A glycine, the one residue with no side chain to cover its backbone, lay between a leucine and an arginine in a loop of the binding site. The target was the SUEL-type lectin domain of beta-galactosidase 14 from Arabidopsis thaliana, and the binder was a nanobody. Every structure and effect on binding below came from computation, not experiment.

Target sequence: KDMRLKAVMRCPPEKQMVEVQFASFGDPTGTCGNFTMGKCSASKSKEVVEKECLGRNYCSIVVARETFGDKGCPEIVKTLAVQVKCE

Starting nanobody: QLQLQESGPGLVKPSETLSLTCTVSGGSVSDVHYFWSWIRQPPGKGLEWIGHINHNGSTKYNPSLKNRVTISVDTSKNQFSLKLSSVTAADTAVYYCAREIIRNRKIDSRGQGTLVTVSS

A model of the two together, with the target as the first chain:
């Protein structure tokens, strides 16, 4: 059974994710609608989220450096902030 | 340059399954920014959206057709397909495959269309 940390995004019934409005794996701050990207954001953050989530009602992303191909800021524990638009 | 080409039988008997395939060239069904869509136009009527699929196999269907429609994608052949079960004469139409931009839901390319007639 998979024990890894995952971020789950889900739209209301009958809607699909049509835009990734914010994505940062690194050191983001803030809350939904008001996220700010820190200096340790993985460069492929948006690309990875788009690949997994666009056009879907539900997606799940393993929150790990391997998922994002990320080697930056090795001394911090990175987190993932994502904001999507459903339609 | 992107091309979409519908293929499949042009005549289907009532109660059987209509089956069409769209072959994509000059682009990829694996592109994350697009839905791959089926639409149809019955004689003398407007265009009707049937449904779409994305690169991961996620689908959405017109509620009026939902229980009879299956759309699938075959990334190895760069194709996507439509199956419409239990057809009646009301399903006679020109069927088009199309590329739909996910961000704005607009169709930016469409095949030439293929007439499918449902008749005994």
């Amino acid at each position: 059974k998979d024990m890894r940390l995952k971020a789950v995004m889900r739209c209301p019934p009958e809607k699909q994710m049509v835009e990734v409005q914010f994505a940062s794996f690194g050191d983001p701050t803030g809350t939904c609608g008001n996220f700010t990207m820190g200096k340790c954001s993985a460069s492929k953050s948006k690309e990875v989220v788009e690949k997994e989530c666009l056009g879907r009602n539900y997606c799940s992303i393993v929150v790990a450096r391997e998922t994002f191909g990320d080697k930056g800021c090795p001394e911090i524990v990175k987190t993932l902030a994502v904001q999507v638009k459903c339609e | 340059q992107l091309q979409l080409q519908e293929s499949g039988p042009g005549l289907v008997k009532p109660s059987e399954t209509l089956s069409l395939t769209c072959t994509v060239s000059g682009g990829s069904v694996s592109d994350v920014h697009y839905f791959w869509s089926w639409i149809r136009q019955p004689p003398g009527k407007g265009l009707e959206w049937i449904g779409h699929i994305n690169h991961n196999g996620s689908t959405k269907y017109n509620p009026s057709l939902k229980n009879r429609v299956t759309i699938s994608v075959d990334t190895s052949k760069n194709q996507f397909s439509l199956k419409l079960s239990s057809v009646t004469a009301a399903d006679t139409a020109v069927y088009y495959c199309a590329r739909e931009i996910i961000r704005n839901r607009k169709i930016d390319s469409r095949g030439q269309g293929t007439l499918v007639t449902v008749s005994s």

Residues were numbered sequentially along each chain, not by an antibody scheme, and belong to the nanobody unless marked as the target's. At the start, CDR2 formed hydrogen bonds to the target backbone at and around that glycine, G55. In CDR1, F35 rested on target Q16 and G55, while CDR3 reached target V18, E19 and L54. Each mutant was built from and compared with the reference, meaning the best design so far.

## Mutant 1: N54Y

In silico, the N54Y mutant's affinity declined relative to the reference. N54, in CDR2, had hydrogen-bonded to the backbone of target L54. The mutant could not be placed reliably, but an aromatic ring was plausibly too bulky so near the target's main chain.

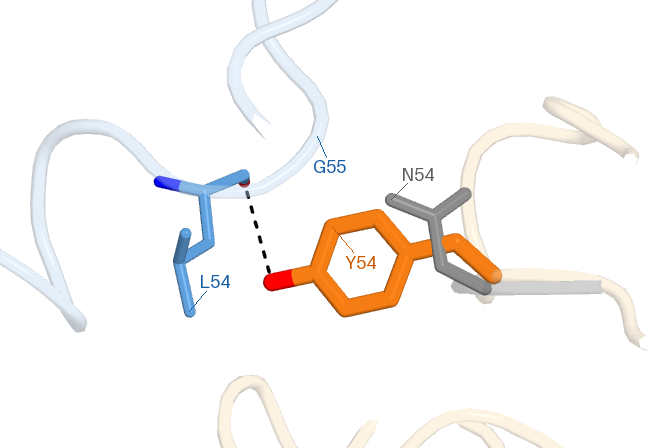
N54Y near target L54 and G55, with the old binder laid onto the new pose, the old side chain gray, the new one orange and target residues blue. Only one of the repeated predictions is pictured each time, with dashes for its possible hydrogen bonds; the discussion ignores those that don't recur across predictions.

## Mutant 2: R105H

Against the target, R105H was predicted to perform on par with the reference, and it was not kept. R105, in CDR3, had only grazed target Q16, V18 and E87, so there was probably little to lose. The histidine's position remained uncertain.

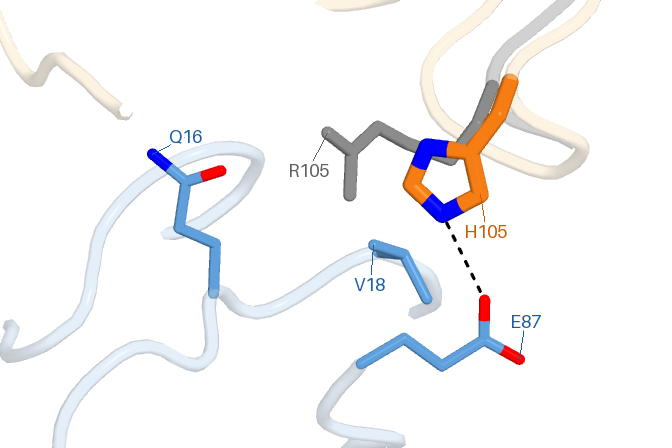
R105H with target Q16, V18 and E87.

## Mutant 3: F35S and N54E

The affinity prediction for F35S with N54E was a decline. Serine removed the ring that had covered target Q16 and G55, and glutamate put a charge where asparagine had bonded to target backbone. Either could have hurt, and no dependable pose emerged.

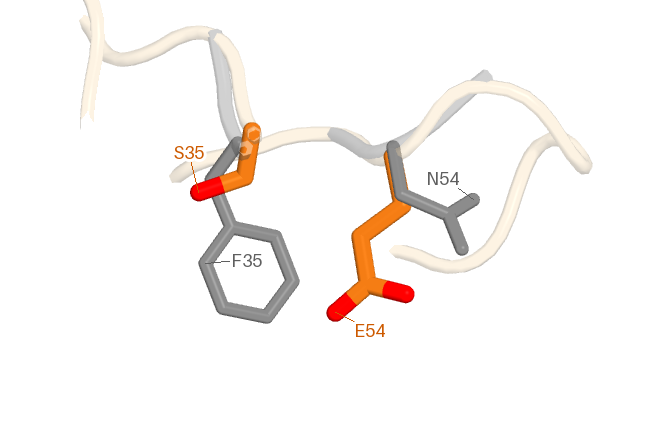
F35S and N54E, with the old binder overlaid on the new pose.

## Mutant 4: R103K and K106R

Computed affinity with R103K and K106R, both in CDR3, stayed level with the reference, which was retained. R103 had formed a salt bridge with target E19, while K106 had no lasting contact. Both swaps preserved positive charge, a possible reason for the tie, although the pose was unresolved.

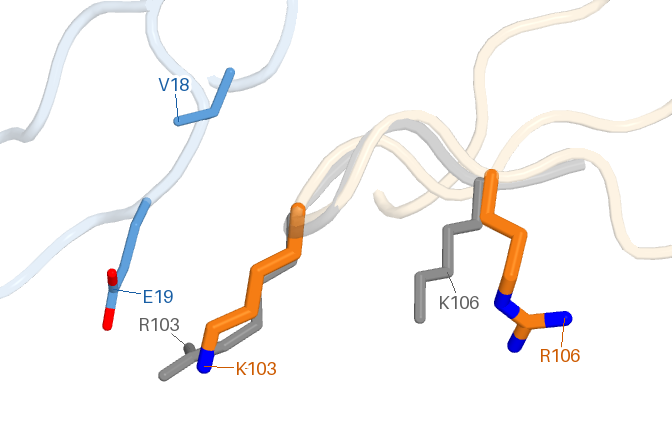
R103K and K106R with target V18 and E19.

## Mutant 5: H52Y

H52Y performed worse than the reference in the model. H52, in CDR2, had hydrogen-bonded to target Q16. The longer tyrosine may have been unable to reproduce that geometry, but there was no trustworthy pose to check.

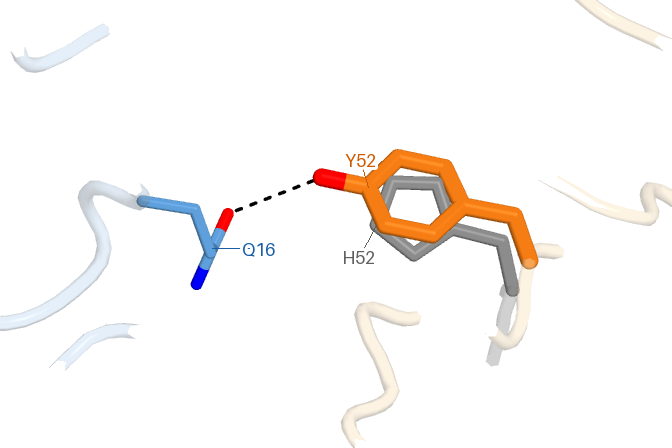
H52Y beside target Q16.

## Mutant 6: S58G and I102M

For S58G with I102M, the prediction was a slight improvement in affinity, and both entered the reference. Glycine gave up serine's hydrogen bond to the backbone of target G55 and its packing on target R56. In CDR3, the flexible, nonpolar methionine kept isoleucine's contacts with target V18 and L54 and also reached G55.

The pose shifted: N54 traded its bond to target L54 for bonds to target Q16 and the G55 backbone, and V32 met target L54. Meanwhile H52 lost target Q16 and F35 lost target G55. Neither mutation could be credited alone.

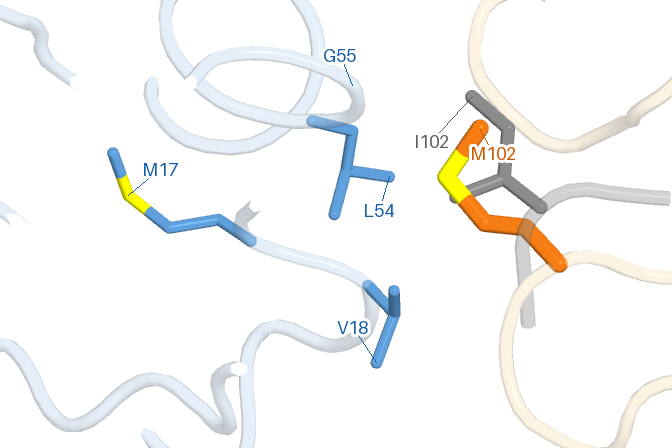
I102M with target M17, V18, L54 and G55.

## Mutant 7: N56W and M102E

In silico, affinity fell with N56W and M102E. N56, in CDR2, had only brushed target G55 and R56, whereas M102 had lain against target V18, L54 and G55. A charge on that nonpolar patch or the bulk of tryptophan could have been responsible, and the model settled on no clear pose.

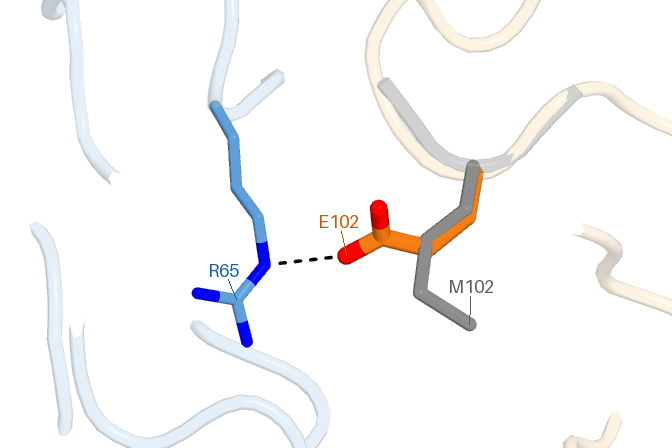
M102E with target R65, the old binder overlaid on the new pose.

## Mutant 8: H33D and R103Y

The mutant carrying H33D and R103Y was predicted to perform far worse. H33, in CDR1, had hydrogen-bonded to target E50, and R103 had leaned on target E19. With both partners acidic, adding a negative charge and removing a positive one probably worsened the electrostatic match, though the new placement was unreliable.

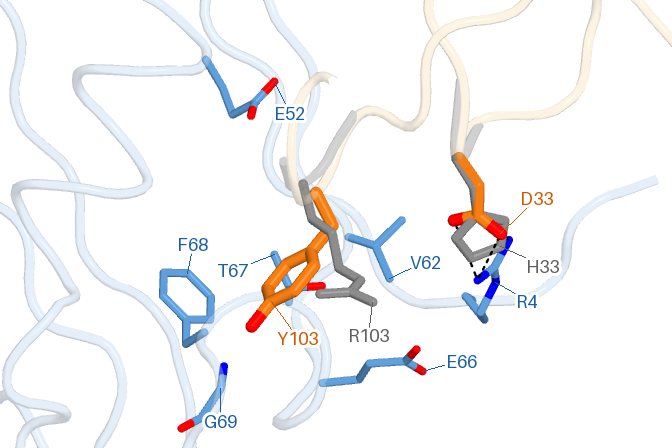
H33D and R103Y with target residues including R4, E52, E66 and F68, the old binder overlaid on the new pose.

## Mutant 9: H55N

The affinity prediction for H55N showed no real departure from the reference, so histidine stayed. In this pose, either CDR2 side chain merely skimmed target L54. New contacts of V32 with target E50, and of N56 with target L54 and R56, brought no evident benefit.

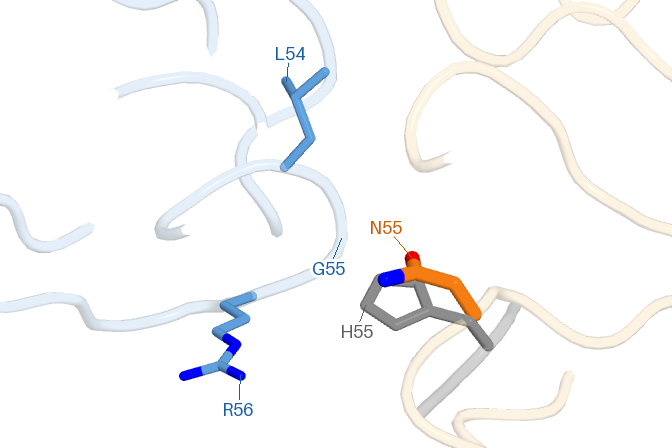
H55N with target L54, G55 and R56.

## Mutant 10: N54A and R103K

Computed affinity improved greatly with N54A and R103K, and this mutant became the reference. Alanine surrendered the hydrogen bonds to target Q16 and G55 and touched the loop only lightly. Lysine kept the packing on target E19 and added a salt bridge. As the pose shifted, H52 regained target Q16 and F35 settled on target V18 and G55, although M102 lost target G55.

A smaller residue at 54 may have let its neighbors seat better. R103K had made no difference alongside K106R, but that was on another background, so the gain could be assigned only to the pair.

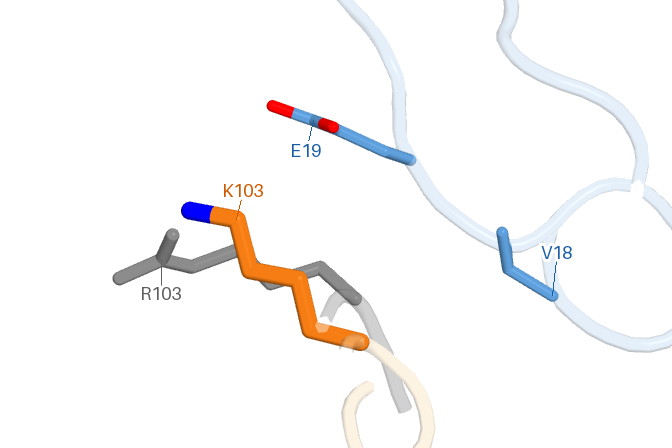
R103K with target V18 and E19.

## Mutant 11: A54Q

Against the target, A54Q performed far worse in the model. Alanine had sat at the edge of target L54 and G55, and glutamine yielded no convincing pose. Together with the tyrosine and glutamate results, this suggested that position 54 had little room.

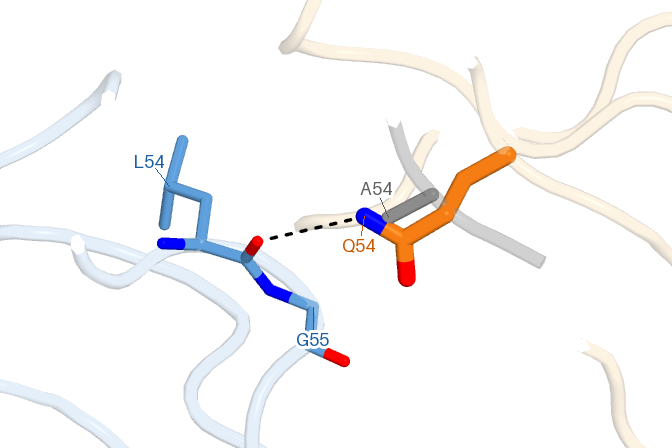
A54Q beside target L54 and G55.

## Mutant 12: N56Q and G58E

For N56Q with G58E, the prediction was a large drop in affinity. By now, N56 hydrogen-bonded to the backbone of target K51, E52 and L54, and through its own backbone to target R56. Glutamine, a methylene longer, kept only the L54 bond and the packing on R56.

E58 also lay against target R56, which glycine had scarcely touched, and K60 gained a salt bridge to target E87. However, H55 and T59 lost their bonds to target K51 and Q16, respectively. Disrupted hydrogen bonding was a likely cause, with either mutation possibly contributing.

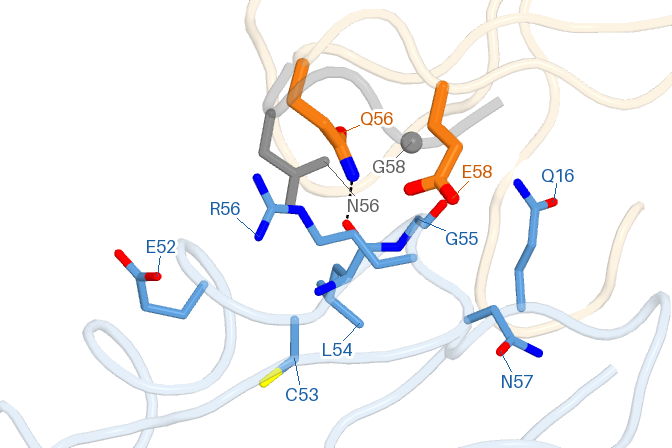
N56Q and G58E with target Q16 and the stretch from E52 to N57.

## Mutant 13: K60R

In silico, the affinity of K60R matched the reference, and lysine was kept. K60, in CDR2, had bonded to the backbone of target E14 and rested on target Q16. Arginine stayed against Q16 and bonded to it instead, apparently an even exchange.

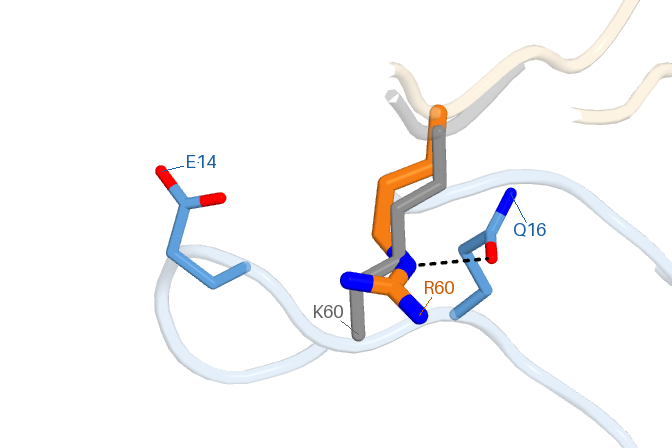
K60R with target E14 and Q16.

## Mutant 14: H55Q

H55Q was predicted to outperform the reference and was carried forward. Glutamine preserved the hydrogen bond to the backbone of target K51 but shed histidine's packing on target K51 and L54, while M102 recovered target G55. A flexible amide may have made the bond more easily, but the contacts did not clearly explain the gain.

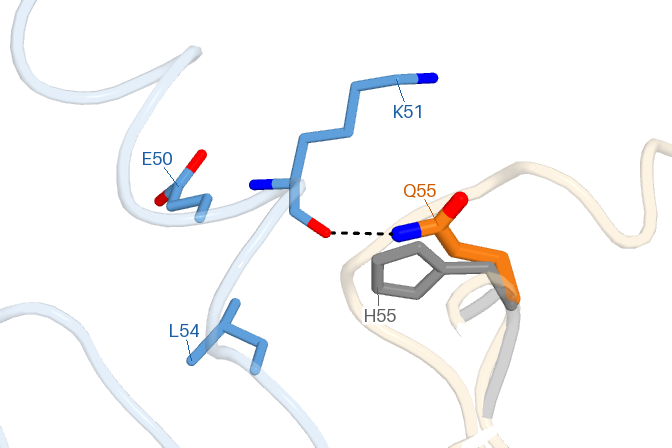
H55Q with target E50, K51 and L54.

## Mutant 15: N56Y

The affinity prediction for N56Y was a steep decline. Tyrosine still lay against target R56, but of asparagine's hydrogen bonds only that to target K51 survived. V32 and Q55 also lost contacts with target K51, and F35 with target G55. This single mutation isolated position 56, where a compact amide, able to both donate and accept hydrogen bonds, seemed to fit the end of the target's helix.

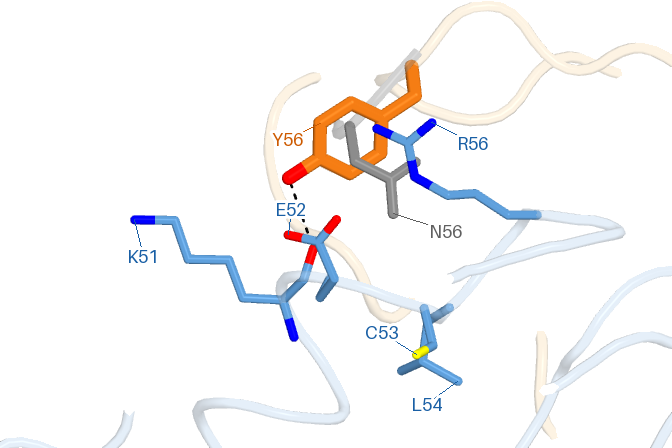
N56Y with target K51, E52, C53, L54 and R56.

## Mutant 16: Q55W and N56A

Computed affinity fell far below the reference with Q55W and N56A. Tryptophan lost the bond to target K51 and found no stable partner. Alanine touched target R56 but made none of asparagine's hydrogen bonds. Removing both amides probably loosened the hold on the target backbone, despite a new salt bridge from K66 to target E14.

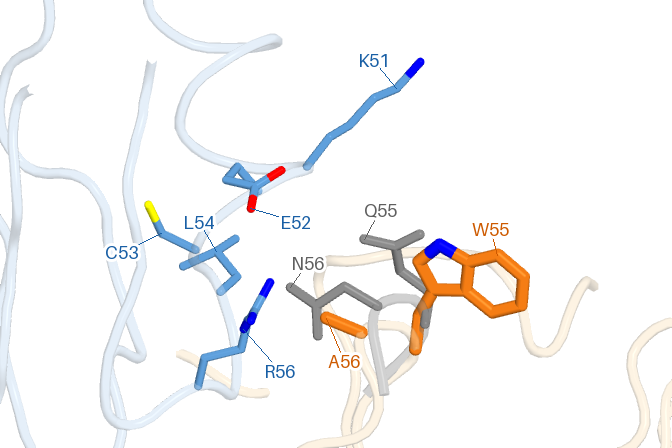
Q55W and N56A with target K51, E52, C53, L54 and R56.

## Mutant 17: K60Q

In the model, K60Q performed on par with the reference and was not adopted. Glutamine reproduced lysine's bond to the backbone of target E14 and its packing on target Q16, suggesting that positive charge was dispensable here.

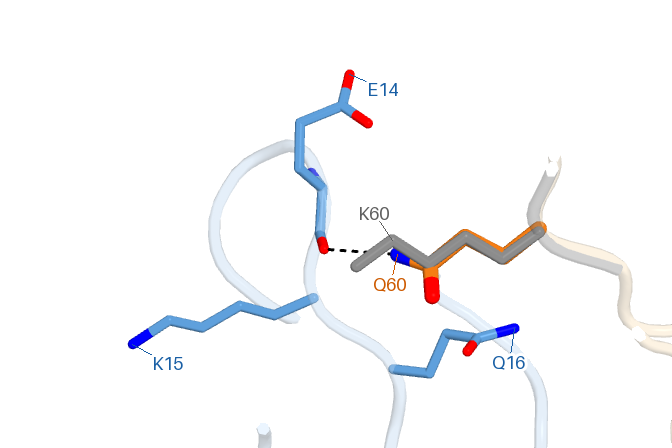
K60Q with target E14, K15 and Q16.

## The final design and its lessons

The best design was mutant 14, which carried N54A, H55Q, S58G, I102M and R103K. It was predicted to bind far better than the start, with a confidently modelled interface.

Final sequence: QLQLQESGPGLVKPSETLSLTCTVSGGSVSDVHYFWSWIRQPPGKGLEWIGHIAQNGGTKYNPSLKNRVTISVDTSKNQFSLKLSSVTAADTAVYYCAREIMKNRKIDSRGQGTLVTVSS

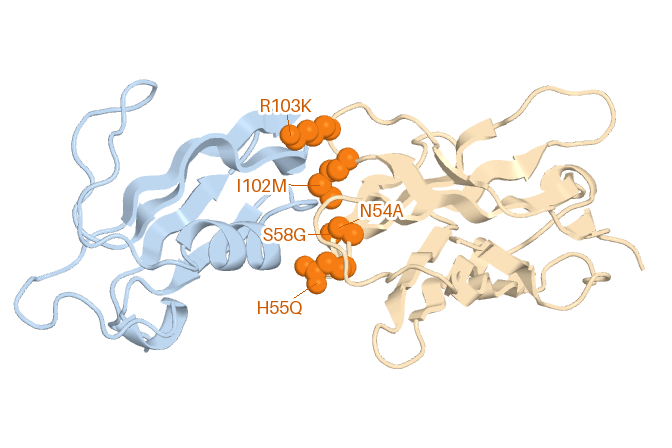
The final complex, with the target pale blue, the binder pale orange and side chains that differ from the start as orange spheres.

The predictions favored a CDR2 that hydrogen-bonded to the exposed backbone where the target's helix ran into its loop. Asparagine at 56 appeared central, since every mutant that replaced it fared worse. Glutamine suited 55, and a small alanine suited 54, against target G55. H52 and the backbone of T59 held target Q16, while position 60 accepted any of the long polar side chains tried.

Around these bonds, the favored design placed nonpolar V32, F35 and M102 over the surface formed by target V18, L54 and G55. It met the target's acids with H33 at E50 and a positive K103 at E19. The predictions argued against larger residues at 54, tyrosine at 52 and substitutions at 56. More tentatively, because the evidence came from paired mutations, they also disfavored losing the ring at 35, placing tryptophan at 55 or tyrosine at 103, and introducing acids at 33, 58 or 102.